# A helical minibinder against a RimI-like acetylase from Breznakia

The chemical problem at this site was one of mixed character. On the ribosomal protein S18 acetylase RimI-like enzyme from Breznakia, small and hydrophobic side chains lay among charged groups and a loop with accessible backbone, so a binder had to cover nonpolar surface without stranding polar atoms. All structures and outcomes here were computed, with each verdict resting on a predicted interface rather than on an experiment.

Target sequence: MLRNIKISDAKRIVAINSLALGYDASLTLTQNAINTVLTDTKHHILIVYTDNLTDTCLGYVHAEVYTTLYSETMLNVLAIAVDPSSQHKGIGSCLLHALEAKATAMDIHRIRLVSSEFRKAAHAFYEANGYHSDKMQKNYQKSL

Starting binder: DEAGEYGDLSLEEQLRLFERSYREFMRYAKENNDSPEEIRKIVRYFSRRYGEFRGLVEEEEAR

Structure prediction before any mutation:
Amino acid sequence: MLRNIKISDAKRIVAINSLALGYDASLTLTQNAINTVLTDTKHHILIVYTDNLTDTCLGYVHAEVYTTLYSETMLNVLAIAVDPSSQHKGIGSCLLHALEAKATAMDIHRIRLVSSEFRKAAHAFYEANGYHSDKMQKNYQKSL
Amino acid sequence: DEAGEYGDLSLEEQLRLFERSYREFMRYAKENNDSPEEIRKIVRYFSRRYGEFRGLVEEEEAR
């Protein structure tokens, strides 16, 4: 079932991010990030899908309110991930549809996401849900 | 990453997943005390998207 994230989900989020996305973050990093999101609910959406019996987090979606000077406000999807042991059960679709419904309730009419070129199965998932891709972008980073 | 969920599913199976998503989200919305106005927007959204999915299923069956 769907619910808002709790700080107690942090261990499950760390596990899901590692297993599904390949991001190995410390528990402390993830706990601090969840606390930041929970104190800024006007600009973040963080919804989890849980097991009905155990309340265990099985997957999540995270988006931010994305404001530019040249387009309407939209949601920028930061992550959508499902525990590999729980995949192929409609959880990811449920999370994506929940984000779209939440955006609609907020009068936001566009959702933006960037998916790695190598995630071909994720691309098929988004295209099946009506997402369109029309550009490629380079990801530049610099440590300061 | 939900890559496999649609790779092997028919449009009818995808429609059933969409129906499940509606039920799960309406439960969530009640628990979050969404306003009546927000609820109307959500219902309208799901009704529109459901009609779009049904249209695709009907087009495929007509071929």

The binder had 63 residues in three helices. Each mutant was compared with the parent, the best design up to that point. All mutations were in the binder, and the partners named for them belong to the target.

## Helix 1 and its neighbours

The first mutant changed Glu2 to Gln and Glu5 to Gln. Glu2 had rested against the target's Val82, Gly92 and Phe125, while Glu5 touched His88 and hydrogen-bonded to the Gly90 backbone. Predicted binding was essentially unchanged, and the parent was kept. Gln2 only grazed Ala121 and Gln5 retained just the His88 contact, suggesting that neither charge was essential at this stage.

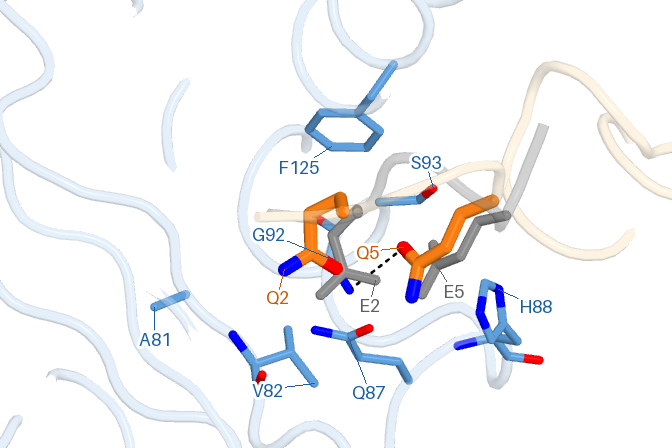
Glu2 to Gln and Glu5 to Gln near the target's Val82, His88 and Phe125, with old side chains gray, new ones orange and target residues blue. The close-ups each come from a single predicted structure, whose polar contacts are dashed; a bond that most other predictions lack is treated as absent in the text.

Phe18 to Leu replaced a helix 2 ring that lay against the target's His97. The mutation was predicted to strengthen binding and was carried forward. Leucine still met His97, but the pose shifted, bringing the binder's Asp1 to the target's Tyr23 and its Glu2 backbone to Arg119. The smaller side chain may have let the binder settle differently.

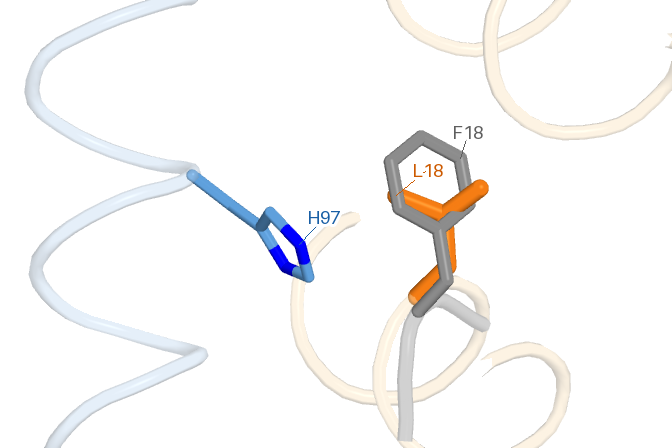
Phe18 to Leu beside the target's His97.

Glu2 to Asn was paired with Glu24 to Arg. Glu2 now touched the target's Tyr126 and Arg119, and Glu24 lay against Leu2 and Cys94, hydrogen-bonded to Tyr49. A predicted loss followed. Asn2 bonded to the Ile80 and Val114 backbone, and Arg24 kept the old partners, but the binder's Arg20 lost its bond to Tyr49. Crowding of positive charge was one possible cause.

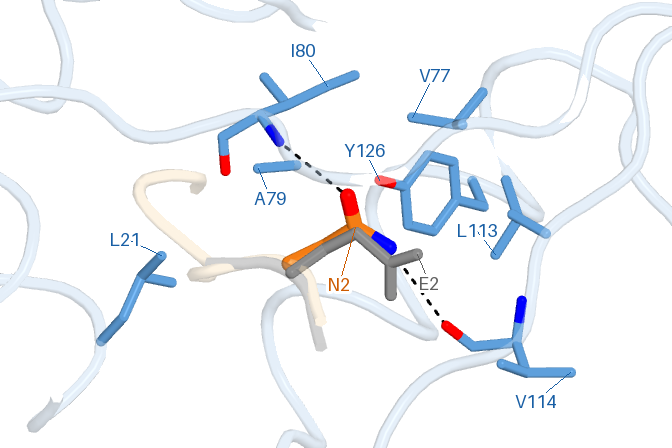
Glu2 to Asn among the target's Ala79, Ile80, Val114 and Tyr126.

The next mutant combined Ala3 to Phe with Asp34 to Glu. Ala3 had contacted the target's Ala20 and the Ile80 backbone, whereas Asp34, in a loop, hardly reached Lys102. The pair gave a predicted gain and became the parent. Phe3 nestled against Ile80, Gly92 and Phe125, and the longer Glu34 formed a salt bridge with Lys102. Either the buried ring or the ion pair could have been responsible.

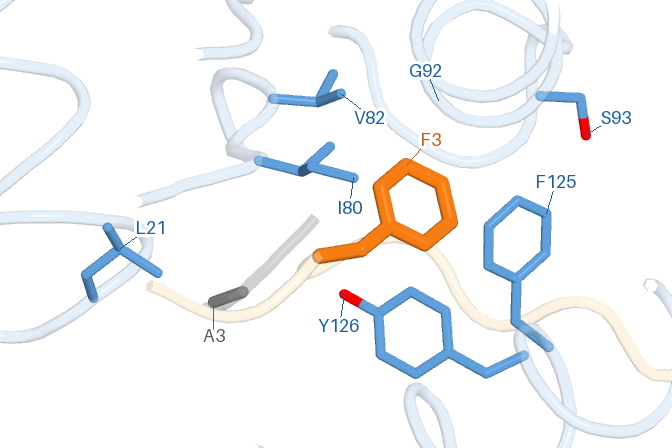
Ala3 to Phe beside the target's Ile80, Gly92 and Phe125.

Asp1 to Tyr and Leu17 to Phe altered residues that only brushed the target, the former at Arg119 and the latter at Gly90, Ser93 and His97. Binding was predicted to weaken. Phe17 leaned on Gly90, while Tyr1 made glancing contacts with Gln87, His88 and Ala121. These contacts did not explain the loss.

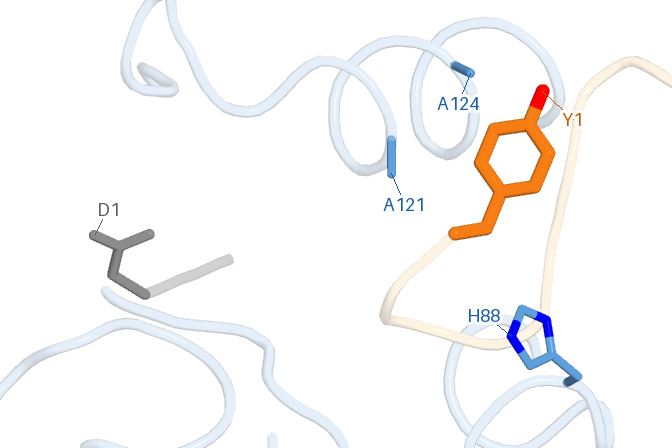
Asp1 to Tyr near the target's His88, Ala121 and Ala124, with the old binder superimposed on the new pose.

Glu5 to Asp shortened the side chain that reached the target's His88 and Gly90 backbone. The prediction hardly moved, and the parent stayed. Asp5 lost the hydrogen bond and most of the His88 contact, so these probably contributed little.

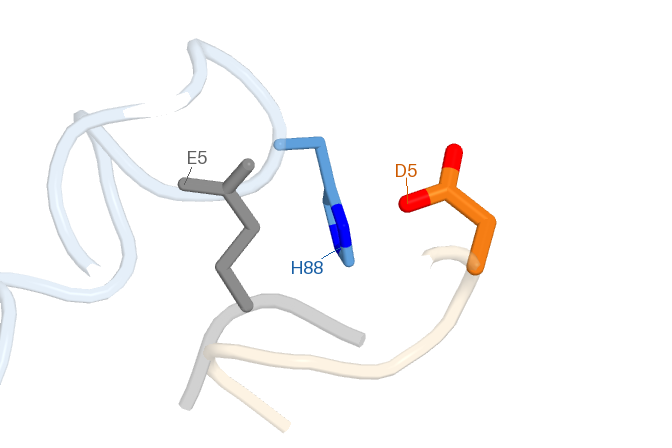
Glu5 to Asp beside the target's His88, with the old binder superimposed on the new pose.

## The face of helix 2

Ser21 to Val was made together with Tyr45 to Gly. Ser21 had hydrogen-bonded to the target's His97; Tyr45, on helix 3, bonded to Glu100 and covered Ala101 and Thr104. The predicted loss was large, and the binder could no longer be placed reliably. Both hydroxyls and a broad ring were gone, and glycine may have destabilised the helix, but the blame could not be apportioned.

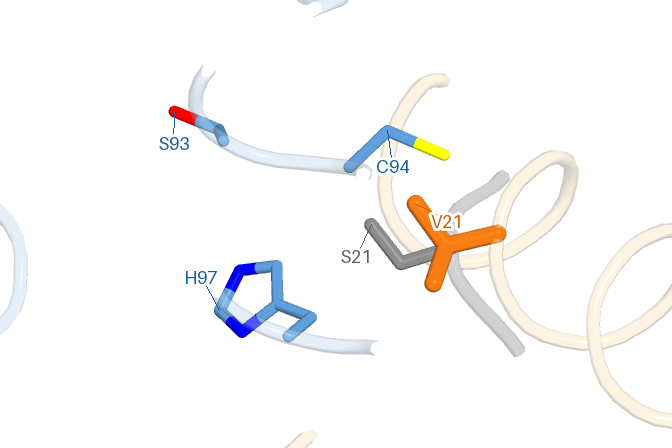
Ser21 to Val near the target's Ser93, Cys94 and His97.

Another mutant carried Gln14 to Lys and Glu24 to Leu. Gln14 had scarcely met the target's Ala128, while Glu24 sat against Leu2, Tyr49 and Cys94 and bonded to Tyr49. This combination was predicted to strengthen binding and was adopted. Lys14 found no lasting partner, Leu24 kept the same neighbours without the hydrogen bond, and the binder's Glu2 gained bonds to the His88 and Ile91 backbone. This largely nonpolar patch plausibly suited leucine better than glutamate or arginine, although position 24 was never changed alone.

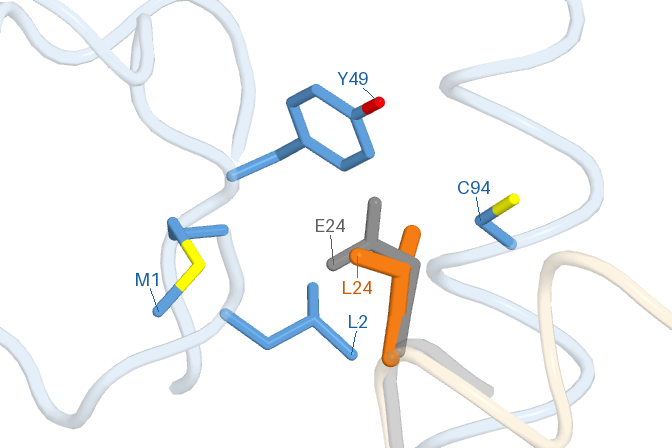
Glu24 to Leu among the target's Met1, Leu2, Tyr49 and Cys94.

Leu17 to Glu and Tyr28 to Asp introduced two acids. Leu17 had been a marginal contact, whereas Tyr28 spanned the target's Leu2, Arg3, Asn4 and Ile47 and hydrogen-bonded to Asn4. Predicted binding weakened sharply, leaving no trustworthy model of the complex. Loss of the ring seemed the likelier cause, though a charge at position 17 may have added to it.

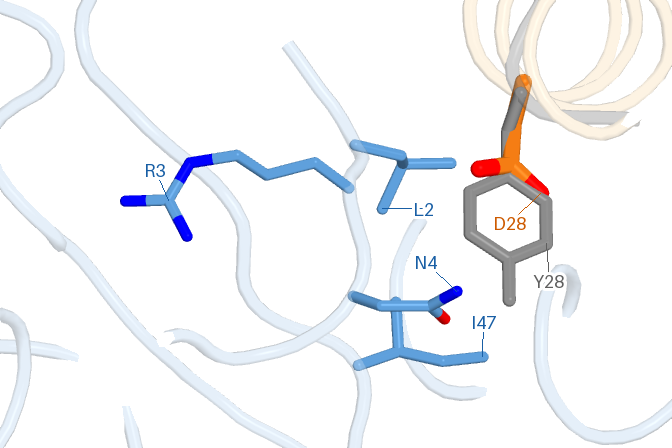
Tyr28 to Asp beside the target's Leu2, Arg3, Asn4 and Ile47.

Phe25 to Ala removed a ring seated among the target's Leu2, Ala98, Ala101 and Lys102. The result was a predicted loss. Ala25 reached only Ala98, and new contacts from the binder's Leu17, Ile42 and Phe46 did not compensate. The target's small alanines appeared to leave a hollow that needed a bulky side chain.

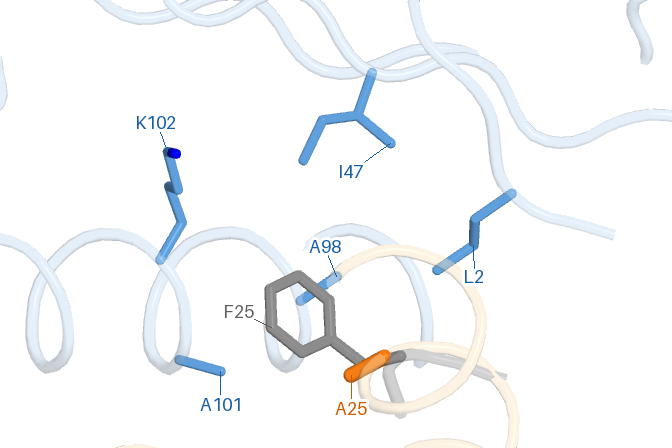
Phe25 to Ala among the target's Leu2, Ala98, Ala101 and Lys102.

## The binder's amino terminus and helix 3

Glu2 to Asp was combined with Glu38 to Ala. By now Glu2 touched the target's Val82 and Gln87 and bonded to the backbone of His88, Ile91 and Gly92, while Glu38 lay against Ala105. No appreciable change was predicted, and neither mutation was retained. Asp2 kept most of the backbone bonds, losing that to Ile91, and Ala38 only skimmed Ala105, apparently at little cost.

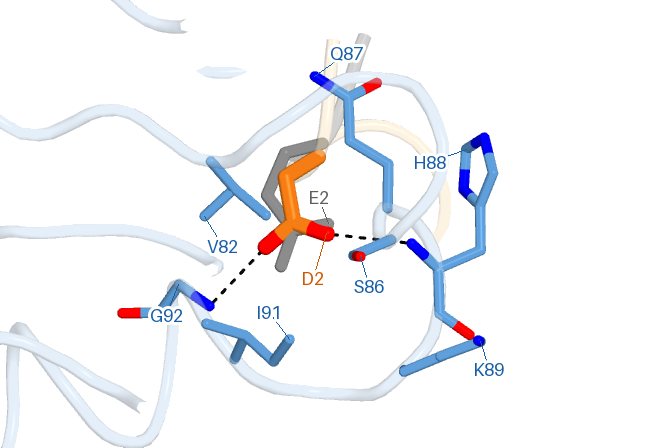
Glu2 to Asp near the target's Gln87, His88, Ile91 and Gly92.

Glu2 to Asp then appeared with Arg16 to Glu and Gly51 to Arg, at two positions lacking stable target contacts. This mutant was predicted to bind much like the parent, which was kept. Asp2 behaved as before, and neither other new residue engaged the target, which probably explained their tolerance.

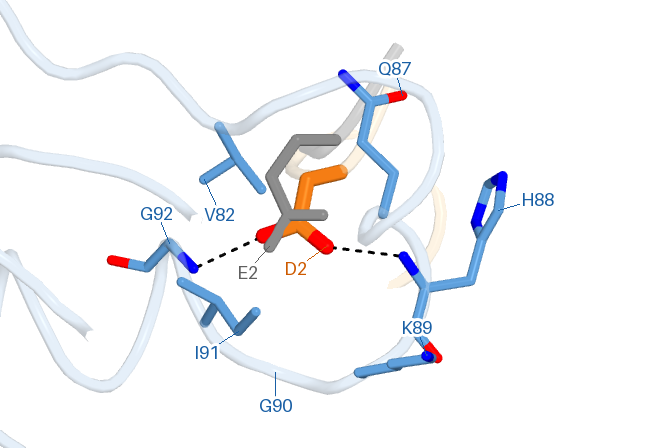
Glu2 to Asp beside the target's Val82 and the segment from Gln87 to Gly92.

Glu2 to Asp was also tested alone, against the same target loop. The predicted effect was again negligible, and the parent stood. Asp2 still bonded to the His88 and Gly92 backbone, suggesting that either carboxylate could serve, probably by accepting hydrogen bonds from backbone amides.

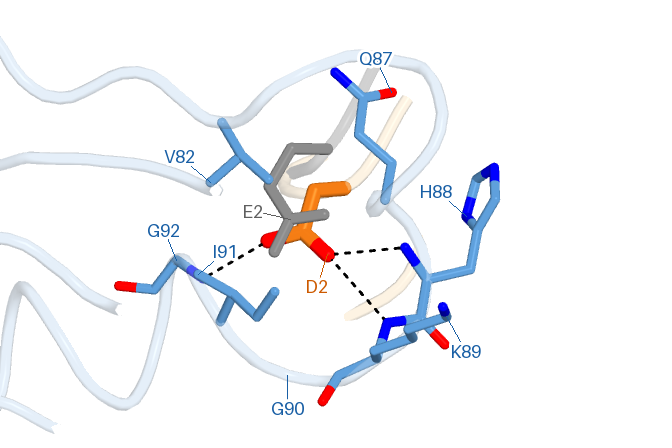
Glu2 to Asp as a single mutation, with the target's Val82, Gln87, His88 and Gly92.

A triple mutant joined Gly7 to Val, Glu38 to Ala and Leu56 to Ala. Of the old residues, only Glu38 had steadily touched the target, at Ala105. A predicted gain made this the parent. Val7 reached Ala124, Ala38 contacted Ala105 and Ala56 remained unengaged, while the binder's Glu2 added a bond to the Gly90 backbone. The new nonpolar contact was an attractive explanation, since Ala38 had earlier been part of a neutral mutant, but Val7 was not tested alone.

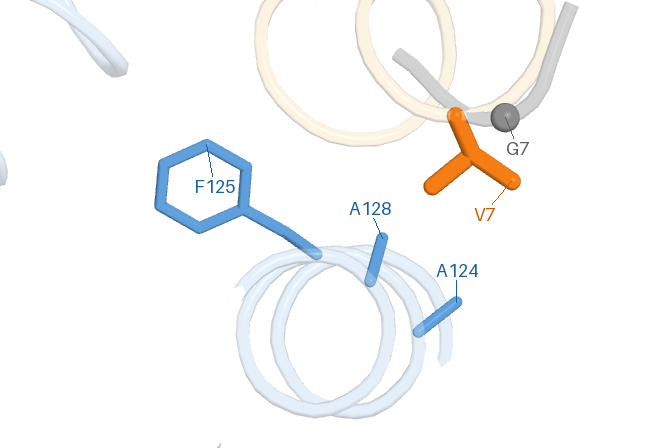
Gly7 to Val near the target's Ala124, Phe125 and Ala128.

Glu2 to Asp was next paired with Phe25 to Ala. Glu2 had bonded along the target's loop backbone, and Phe25 had filled the space between Leu2 and Ala101. The pair was predicted to weaken binding. Asp2 remained bonded to the loop, but Ala25 again reached only Ala98. The earlier single mutants pointed to the missing ring as the cause.

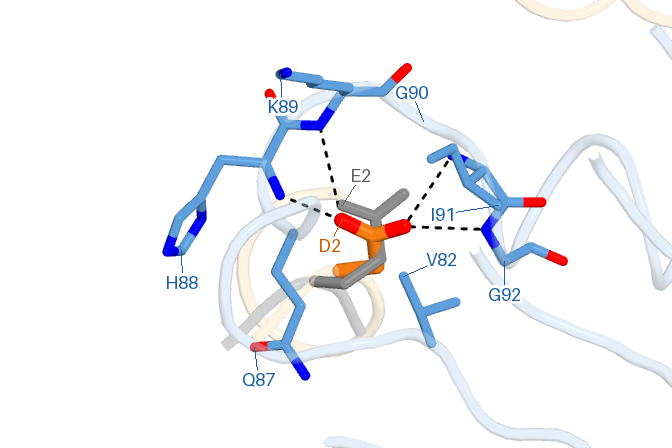
Glu2 to Asp beside the target's Gln87, His88, Lys89, Ile91 and Gly92.

Glu2 to Thr and Phe3 to Trp changed both the loop-bound acid and the ring lying on the target's Ile80, Ala121 and Phe125. Predicted binding fell. Thr2 moved to Ala122 and Tyr126, Trp3 to Ala20, Ala81, Val82 and Gln87, and the binder's Tyr6 lost Ser93 and Asn129. Removing the carboxylate, enlarging the ring, or both, seemed to have displaced helix 1.

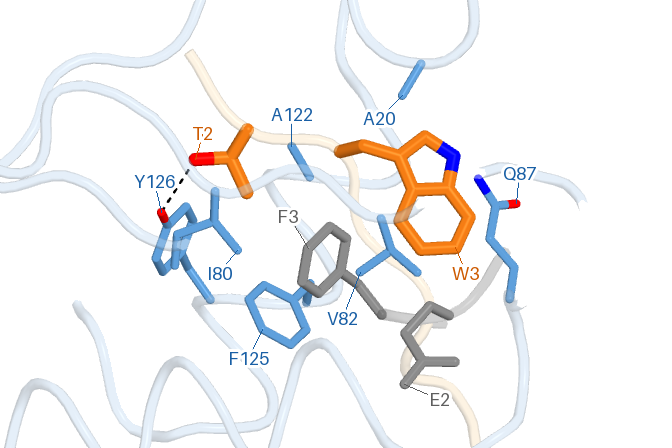
Glu2 to Thr and Phe3 to Trp near the target's Ile80, Gln87, Phe125 and Tyr126, with the old binder superimposed on the new pose.

Arg20 to Gln accompanied Phe46 to Leu. Arg20 had hydrogen-bonded to the target's Lys89 and Gly90 backbone, and Phe46 had rested on Ala101. This mutant showed a predicted loss. Gln20 merely grazed Tyr49, Leu46 hardly reached Ala101, and the binder's Ser21 lost its bond to His97. Both replacements were perhaps too short to preserve the original contacts.

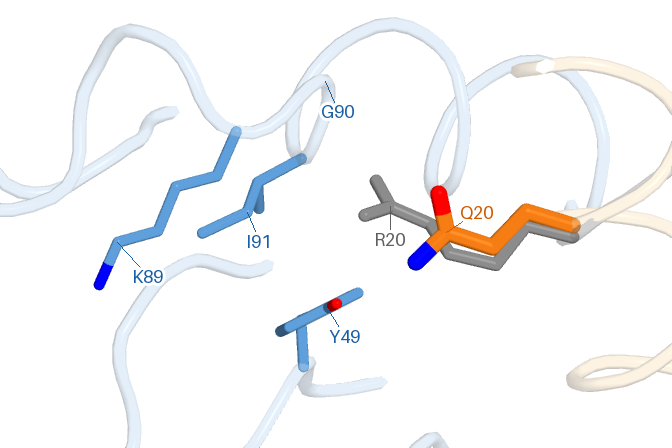
Arg20 to Gln near the target's Tyr49, Lys89 and Gly90.

## What the target asks of a binder

The best design carried Ala3 to Phe, Gly7 to Val, Gln14 to Lys, Phe18 to Leu, Glu24 to Leu, Asp34 to Glu, Glu38 to Ala and Leu56 to Ala. It was predicted to bind far more strongly than the starting design, with a confidently modelled interface.

Final binder: DEFGEYVDLSLEEKLRLLERSYRLFMRYAKENNESPEAIRKIVRYFSRRYGEFRGAVEEEEAR

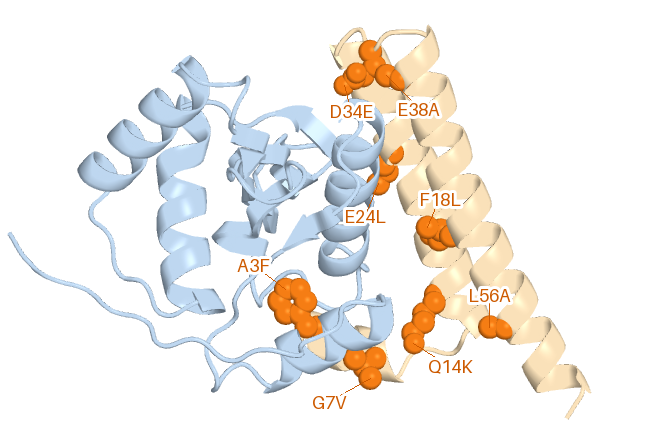
The final complex, with the target pale blue, the binder pale orange and the side chains that differ from the start as orange spheres.

The predictions favored a nonpolar centre on the binder's helix 2. Single mutants supported Phe25 in the hollow by the target's Ala98 and Ala101, and Leu18 against His97. Combined mutants suggested Leu24 against Leu2, Tyr49 and Cys94, Phe3 beside Phe125, and Val7 on Ala124.

Around these, the favored design supplied polar partners: an acid at position 2 and Arg20 for the target's loop backbone, Ser21 for His97, and Glu34 for Lys102. Tyr28 and Tyr45 each offered both a ring and a hydrogen bond, to Asn4 and Glu100 respectively. Positions 5, 16 and 51 tolerated the changes tried.

The predictions argued against shrinking Phe25 and, from combined mutants only, against arginine at position 24, tryptophan at position 3, or shortening Arg20 and Phe46. Above all, they disfavored the paired changes that stripped away Tyr28 or Tyr45.